Side-chain variants of a minibinder against a 4-hydroxybenzoyl-CoA thioesterase family protein

The target is an alphaproteobacterial protein of the 4-hydroxybenzoyl-CoA thioesterase family, or possibly one domain of it: MPRFTTEIVVRFNHVDPAGIVYYPRYYEMINQASEIWFEEGLEYPYPKMFSDGWAVPMAHLESSFRNPSYLNDRLTFAIGVTKIGRSRIDLSIVTSCKDELRFLTRQSIVWVEHKKIKSARIPDDIREKMERYLLAENEDISF

The starting design is a minibinder of 74 residues: SDQLVEVRIDKKKNILRITLDFDSDEEFEPVFEKDGDAIGVRFTDKEVVVKVKGPNASQYLLDAFRLVFDLANS

In silico complex, binder last:
Amino acid sequence: MPRFTTEIVVRFNHVDPAGIVYYPRYYEMINQASEIWFEEGLEYPYPKMFSDGWAVPMAHLESSFRNPSYLNDRLTFAIGVTKIGRSRIDLSIVTSCKDELRFLTRQSIVWVEHKKIKSARIPDDIREKMERYLLAENEDISF
Amino acid sequence: SDQLVEVRIDKKKNILRITLDFDSDEEFEPVFEKDGDAIGVRFTDKEVVVKVKGPNASQYLLDAFRLVFDLANS
Repeated sequence: MPRFTTEIVVRFNHVDPAGIVYYPRYYEMINQASEIWFEEGLEYPYPKMFSDGWAVPMAHLESSFRNPSYLNDRLTFAIGVTKIGRSRIDLSIVTSCKDELRFLTRQSIVWVEHKKIKSARIPDDIREKMERYLLAENEDISF
Repeated sequence: SDQLVEVRIDKKKNILRITLDFDSDEEFEPVFEKDGDAIGVRFTDKEVVVKVKGPNASQYLLDAFRLVFDLANS
């Protein structure tokens, strides 16, 4: 399957007093899932990326709140690529629990020189690895 | 060049949008200014929008998040 998947368990620091995930914590979990995707899916862990002089800050984020997530839920984060530009990578990230849709995210990250936060061309070897996760039009979920 | 942070909730669709632009030409009517950063807020029955533009705008991302959700739930 073209999406990269990883699981993150909802912990106490992710939830409000009612035991429901507080919205910024989804983005902390997405950041963790993206880091795992780079390491395991792209074979390019963040420490090596930073040592090579690169970074991938977020430039755009759009999310749809579908169903609440609760303490101790095992959330699956499924990352797919919708577009690979010169420097910009558009991602579709599906967060689910036991096949129930919880949170949908579209995110753009930008390949930059680490020191200056100046956009740069995605290296060919990294681009090829990102293409492994490129979604067909019918594999993305509409908001 | 100025940074722009925009956080928006479409209350009807429950969609949150965040944009970070590191070199923005966008202009808007601010409701508040501090330390060279302009802050704009618009909230209606349909949406809540917070914008921050200026040399320190990216530092306000979490605050803009908080304000958008507070206004959306009021």

The site has two parts. A target strand running from Ala59 to Phe65 pairs with the binder's second strand through backbone hydrogen bonds, and a target helix bearing Tyr23 and Tyr27 meets the binder's helix. Both chains begin with a Leu61 and a Phe65, so target residues are always identified as such, and all others belong to the binder. The structures and every change in binding are computed predictions, unconfirmed by experiment. Each variant is made from, and compared with, the working design, meaning the best one so far.

1. Arg17Ala/Ile18Tyr alters the middle of the second strand, where Arg17 forms a salt bridge with target Glu62 and Ile18 lies against target Leu61, sharing backbone hydrogen bonding with it. The pair is predicted to weaken binding. The variant cannot be placed reliably on the target, so lost charge pairing and crowding by tyrosine remain only possibilities.

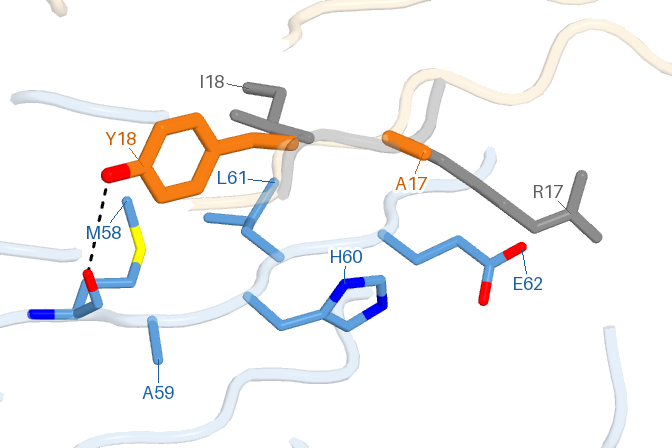
Arg17Ala/Ile18Tyr beside target Met58 to Glu62, with old side chains in gray, new ones in orange and target residues in blue. In every panel, a dashed line is a polar contact in that particular model; the description keeps to bonds found in a majority of the models.

2. Asn14Ile/Ile15Leu changes the start of that strand. Asn14 touches target Phe65 and pairs with its backbone, while Ile15 reaches target Phe143. The modelled interaction gets weaker. No dependable complex emerges, and neither mutation can be singled out.

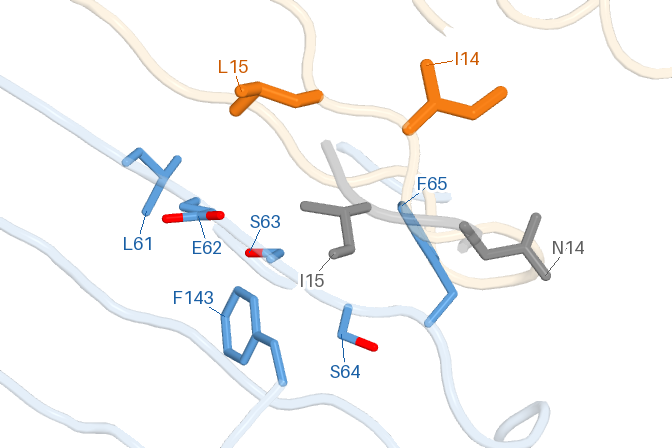
Asn14Ile/Ile15Leu, superimposed on the earlier design's pose, near target Ser64, Phe65 and Phe143.

3. Lys13Tyr/Ile18Ser replaces a loop lysine that grazes target Ser64 and the isoleucine resting on target Leu61. The change is predicted to be harmless, and the starting design stays. Tyr13 finds no lasting partner, whereas Ser18 keeps the backbone pairing with target Leu61 and adds a backbone hydrogen bond to target His60. The main chain may matter more here than side-chain packing.

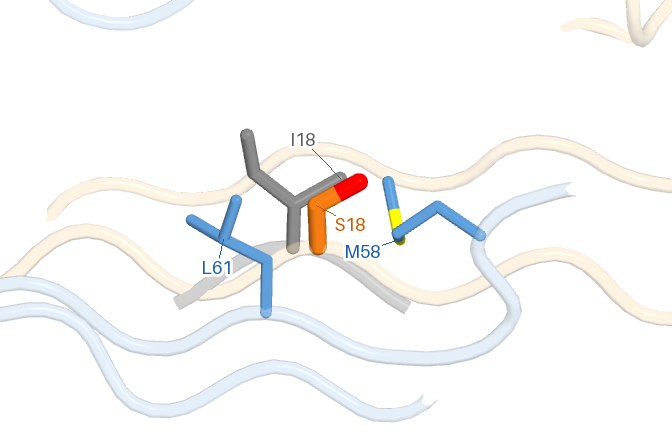
Ile18Ser with target Met58 and Leu61.

4. Leu16Val/Phe65Trp shortens a strand residue touching target Tyr27 and Phe65, and enlarges a helix residue touching target Tyr23 and Tyr27. This variant comes out behind in the prediction. Its placement is uncertain, though redistributing bulk around target Tyr27 could plausibly spoil the fit.

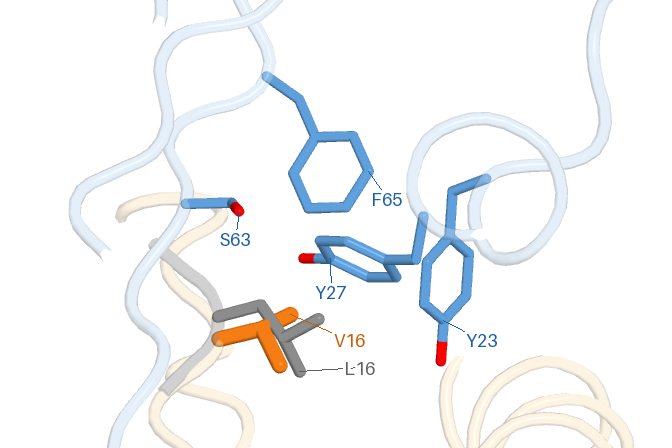
Leu16Val among target Tyr23, Tyr27, Ser63 and Phe65.

5. Thr19Asp exchanges a strand residue that hydrogen-bonds to target His60. It is predicted to strengthen binding greatly and enters the working design. Asp19 retains the bond, and a carboxylate may be a better partner for histidine than a hydroxyl is. The helix also gains contacts, Leu61 with target Tyr27 and both Arg66 and Phe69 with target Pro24, while Leu16 leaves target Tyr27.

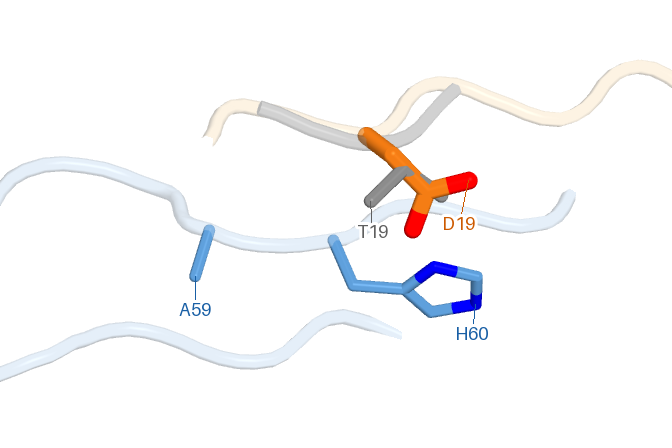
Thr19Asp next to target Ala59 and His60.

6. Ala38Glu/Arg66Asp introduces two acids. Ala38, on the fourth strand, has no stable target contact, and Arg66, on the helix, touches target Pro24 near the like charge of target Arg25. Predicted binding is essentially unchanged, and the pair is not kept. Glu38 stays out of the interface, while Asp66 packs against and hydrogen-bonds to target Tyr22, perhaps trading one contact for another of similar worth.

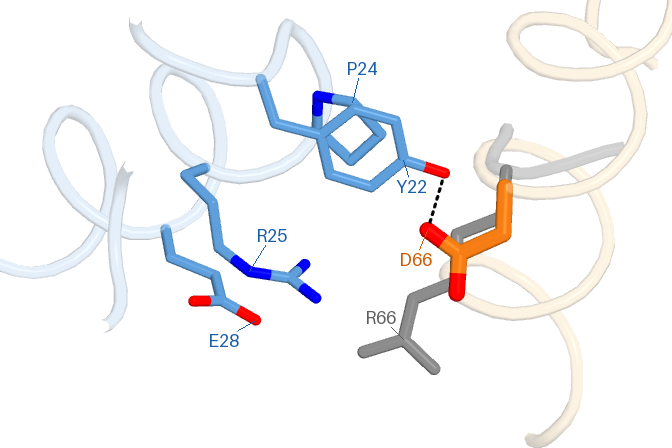
Arg66Asp with target Tyr22, Pro24, Arg25 and Glu28.

7. Asp19Trp/Leu20Tyr puts aromatic rings where Asp19 bonds to target His60 and Leu20 pairs with target Ala59. The modelled interaction gets much weaker, leaving no trustworthy arrangement of the chains. Losing the favorable aspartate probably contributes, and the added bulk may obstruct strand pairing.

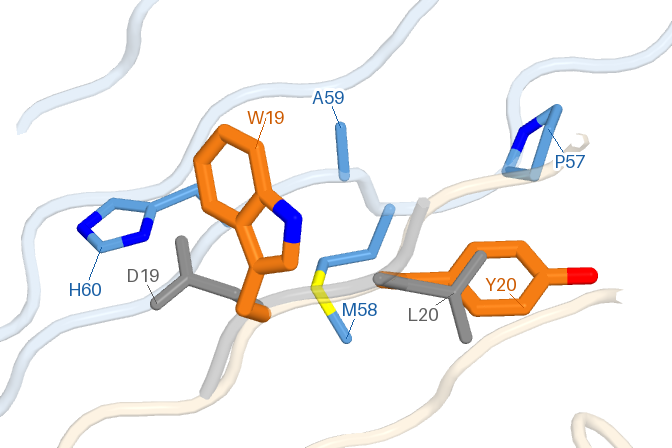
Asp19Trp/Leu20Tyr along target Pro57 to His60.

8. Leu62Lys places a charge at a helix position that rests against target Tyr27. It is predicted to be very harmful. Without a reliable complex the cause must be inferred, but lysine is costly to shield from water and may disrupt nonpolar packing at the interface or within the binder.

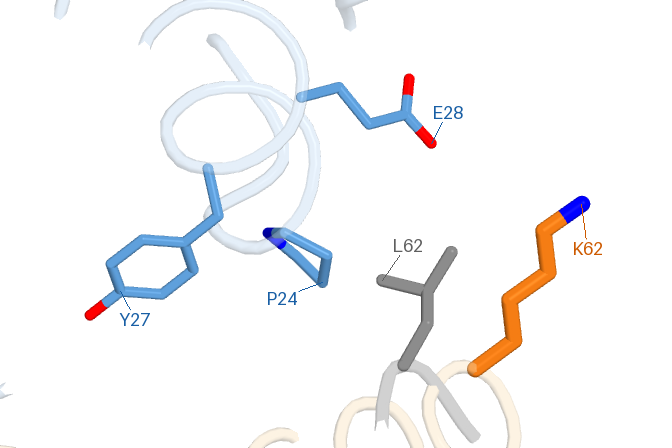
Leu62Lys near target Pro24, Tyr27 and Glu28.

9. Leu61Lys/Phe65Tyr alters the same helix, where Leu61 contacts target Tyr27 and Met58, and Phe65 contacts target Pro24 and Tyr27. The variant falls far behind in the prediction, and its binding mode is unresolved. Both mutations add polarity, again suggesting that this face needs to remain largely hydrophobic.

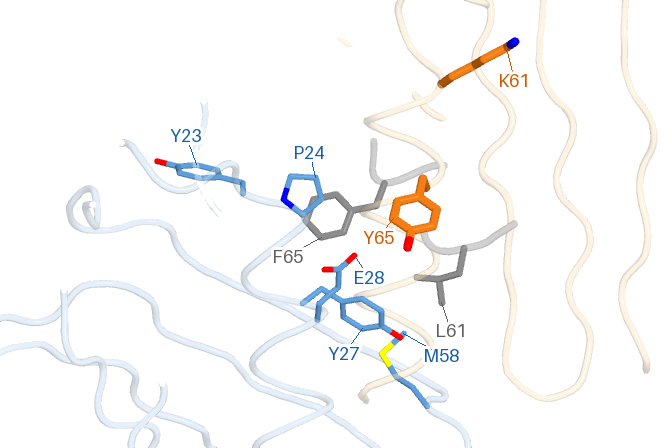
Leu61Lys/Phe65Tyr, overlaid on the earlier design's pose, with target Tyr23, Pro24, Tyr27 and Met58.

10. Ile9Tyr/Leu20Ile changes a first-strand residue with no persistent target contact and the leucine paired with target Ala59. The combination is predicted to be helpful, and both mutations are carried forward. Tyr9 reaches target Tyr23, while Ile20 keeps the backbone bond and lies against target Met58 and Ala59. Either the aromatic contact or isoleucine's preference for strands could account for the gain.

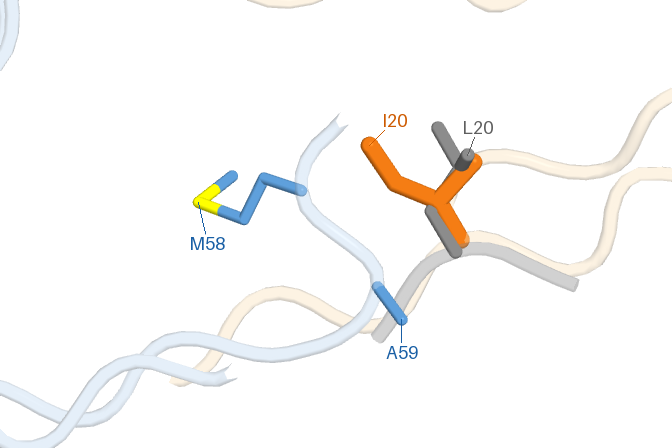
Leu20Ile beside target Met58 and Ala59.

11. Tyr9Gln replaces the ring that now meets target Tyr23 with an amide. The mutation is predicted to weaken binding. Gln9 holds no steady contact, and although Arg66 picks up target Tyr22, the result suggests that ring packing at position 9 is useful.

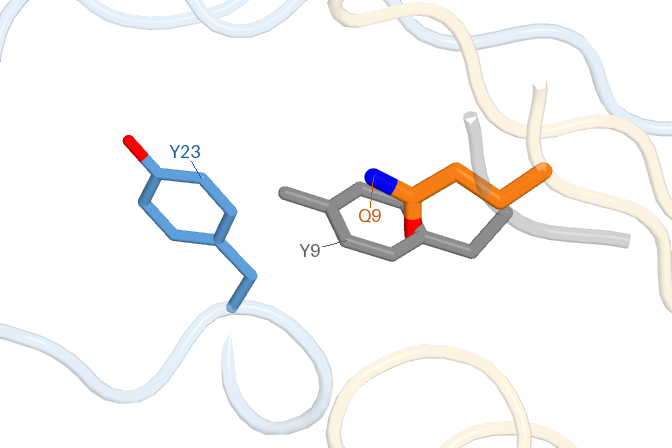
Tyr9Gln and target Tyr23.

12. Arg17Lys/Arg66Phe replaces the arginine bridged to target Glu62 and the one touching target Pro24. The prediction comes out about level, so the working design stands. Lys17 still touches target Glu62 but loses the salt bridge, while Phe66 spreads over target Tyr22, Pro24 and Arg25. A loss and a gain may cancel, or both mutations may matter little.

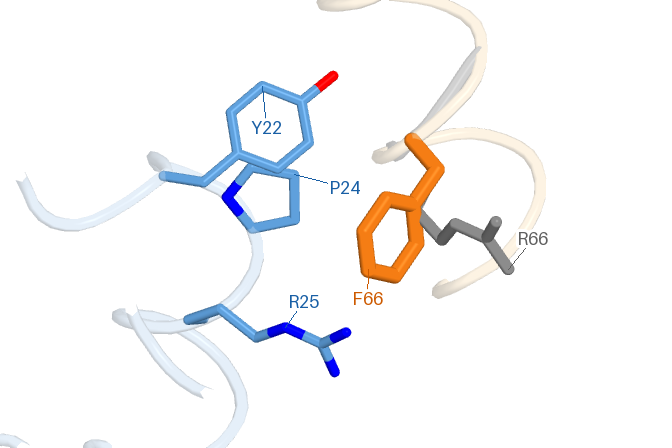
Arg66Phe with target Tyr22, Pro24 and Arg25.

13. Tyr9Arg substitutes a long, charged side chain for the ring against target Tyr23. The modelled interaction gets weaker. Arginine can stack on aromatic rings, but here it only brushes that tyrosine and, like glutamine, seems unable to replace the lost packing.

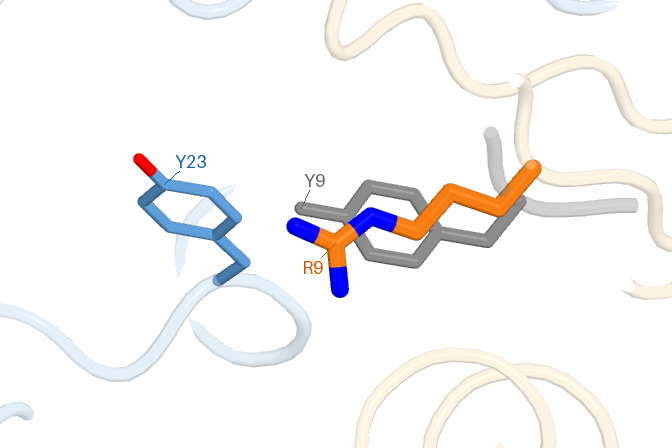
Tyr9Arg and target Tyr23.

14. Leu16Gly/Leu62Val trims a strand leucine touching target Phe65 and a helix leucine now touching target Glu28. Together the mutations are predicted to be harmful. Gly16 preserves the pairing with target Ser63 and bonds through its backbone to target Tyr23, but Val62 scarcely reaches target Glu28, and Leu61 loses target Tyr27. Reduced nonpolar packing is the likely cost.

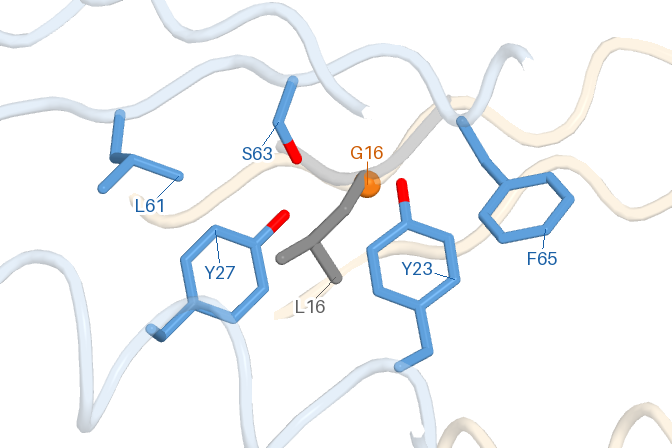
Leu16Gly among target Tyr23, Tyr27, Leu61, Ser63 and Phe65.

15. Asp37Val changes a fourth-strand residue that makes no sustained contact with the target. It comes out ahead in the prediction and joins the working design. Val37 makes no such contact either, so direct interactions do not explain the gain. Elsewhere, Asn14 adds hydrogen bonds to target Tyr23 and the backbone of target Phe65, and Arg66 meets target Tyr22. Valine may act indirectly by steadying the binder's sheet.

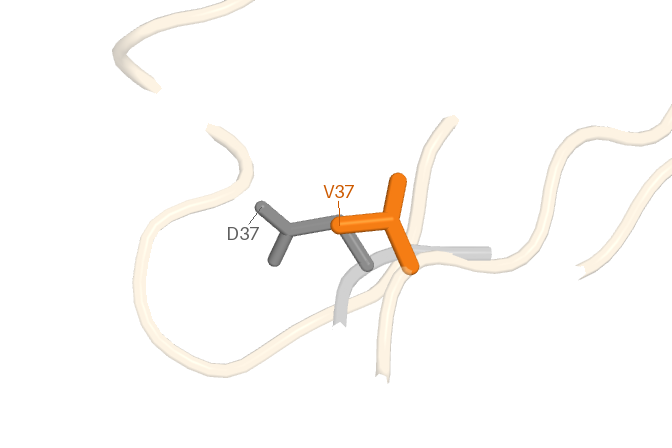
Asp37Val, with no target residue near enough to be drawn.

16. Leu16Tyr enlarges the strand residue that pairs with target Ser63 and leans on target Phe65. Binding is predicted to weaken. Tyr16 keeps both interactions and adds target Tyr23, but Asn14 loses its bond to that tyrosine, along with its packing and backbone pairing at target Phe65. The ring appears to gain its contact at a neighbor's expense.

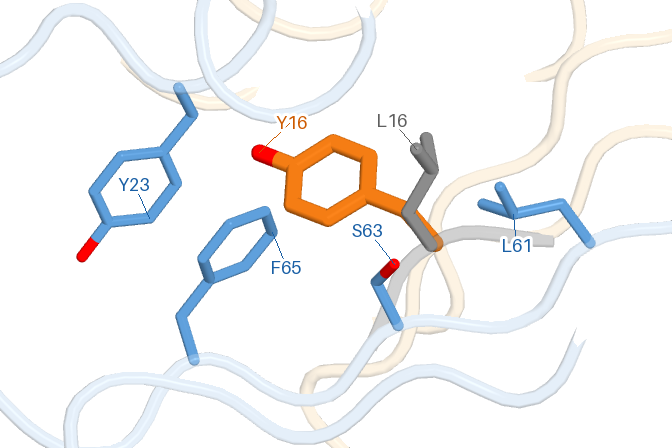
Leu16Tyr with target Tyr23, Leu61, Ser63 and Phe65.

17. Phe65Leu/Arg66Phe moves an aromatic ring one position along the helix. Beforehand, Phe65 touches target Tyr23, Pro24 and Tyr27, and Arg66 touches target Tyr22 and Pro24, close to target Arg25. The modelled interaction gets stronger, and both mutations are kept. Leu65 retains target Pro24 and Tyr27, while Phe66 covers target Tyr22, Pro24 and Arg25. Replacing charge repulsion with packing may help, but Phe66 brings no net gain in variant 12, so the credit belongs to the pair.

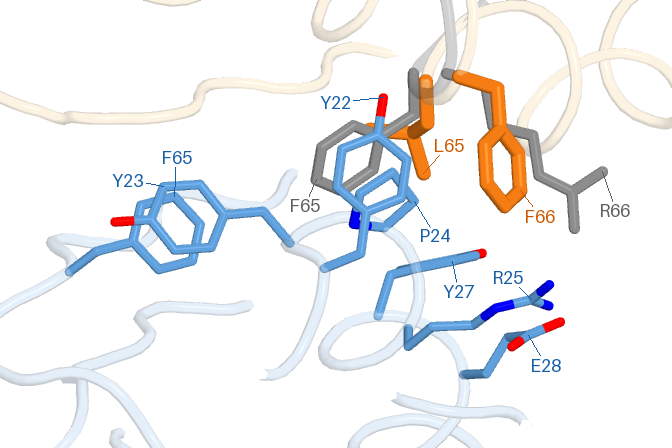
Phe65Leu/Arg66Phe facing target Tyr22 to Arg25, Tyr27 and Glu28.

18. Ile20Tyr/Leu61Val enlarges the strand residue on target Met58 and shortens the helix residue on target Tyr27. The variant comes out behind in the prediction. Both positions keep these partners, but Phe22 shifts from target Met58 to target Val112, Ile18 loses its backbone bond to target His60, and Phe66 leaves target Arg25. The binder may have to sit less favorably to accommodate the pair.

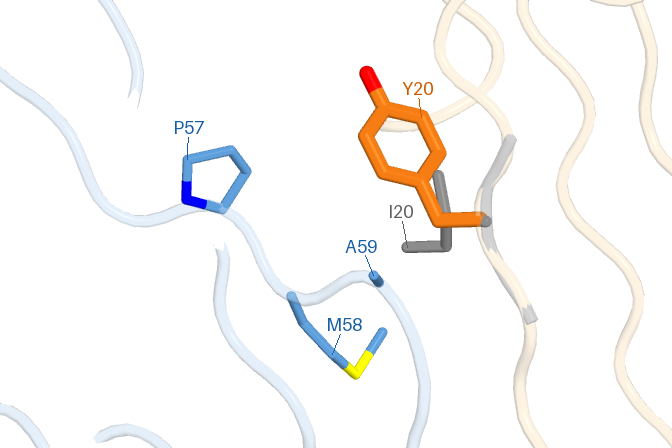
Ile20Tyr beside target Pro57, Met58 and Ala59.

The best design overall is variant 17, which carries Ile9Tyr/Thr19Asp/Leu20Ile/Asp37Val/Phe65Leu/Arg66Phe. Its interface is modelled with confidence, and it comes out far ahead of the starting design in the prediction: SDQLVEVRYDKKKNILRIDIDFDSDEEFEPVFEKDGVAIGVRFTDKEVVVKVKGPNASQYLLDALFLVFDLANS

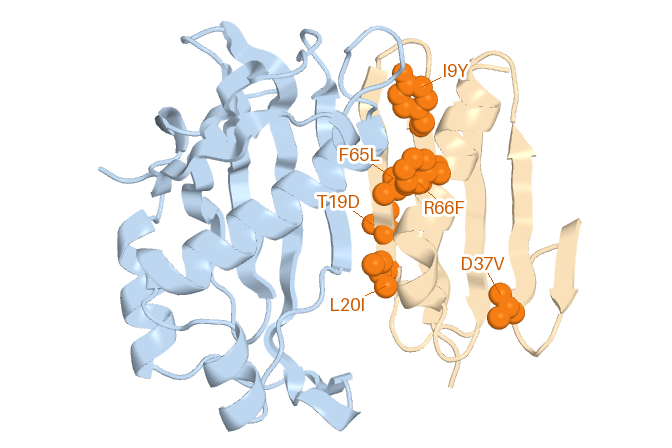
The final complex, with the target in pale blue, the binder in pale orange and side chains that differ from the start as orange spheres.

For this target, the predictions favor a binder strand whose residues 14, 16, 18 and 20 pair with the backbone of target Phe65, Ser63, Leu61 and Ala59. The clearest side-chain preference is aspartate at 19, opposite target His60. Leucine suits position 16, and isoleucine at 20 fits against target Met58. Arg17 supplies a salt bridge to target Glu62, although its separate value is untested. Beside this strand, tyrosine at 9 is preferred to glutamine or arginine, meeting target Tyr23 in earlier models and target Phe65 in the final one. Away from the interface, valine is preferred to aspartate at 37.

Against target Tyr22 to Glu28, the predictions favor a hydrophobic helix face, with leucines at 61, 62 and 65 and phenylalanines at 66 and 69, although position 66 also tolerates charge. They argue against lysine at 62 and tyrosine at 16. With less certainty, because the mutations come in pairs, they also disfavor small residues at 16, aromatic rings at 18 to 20, replacement of Asn14, and added polarity or bulk at 61 and 65.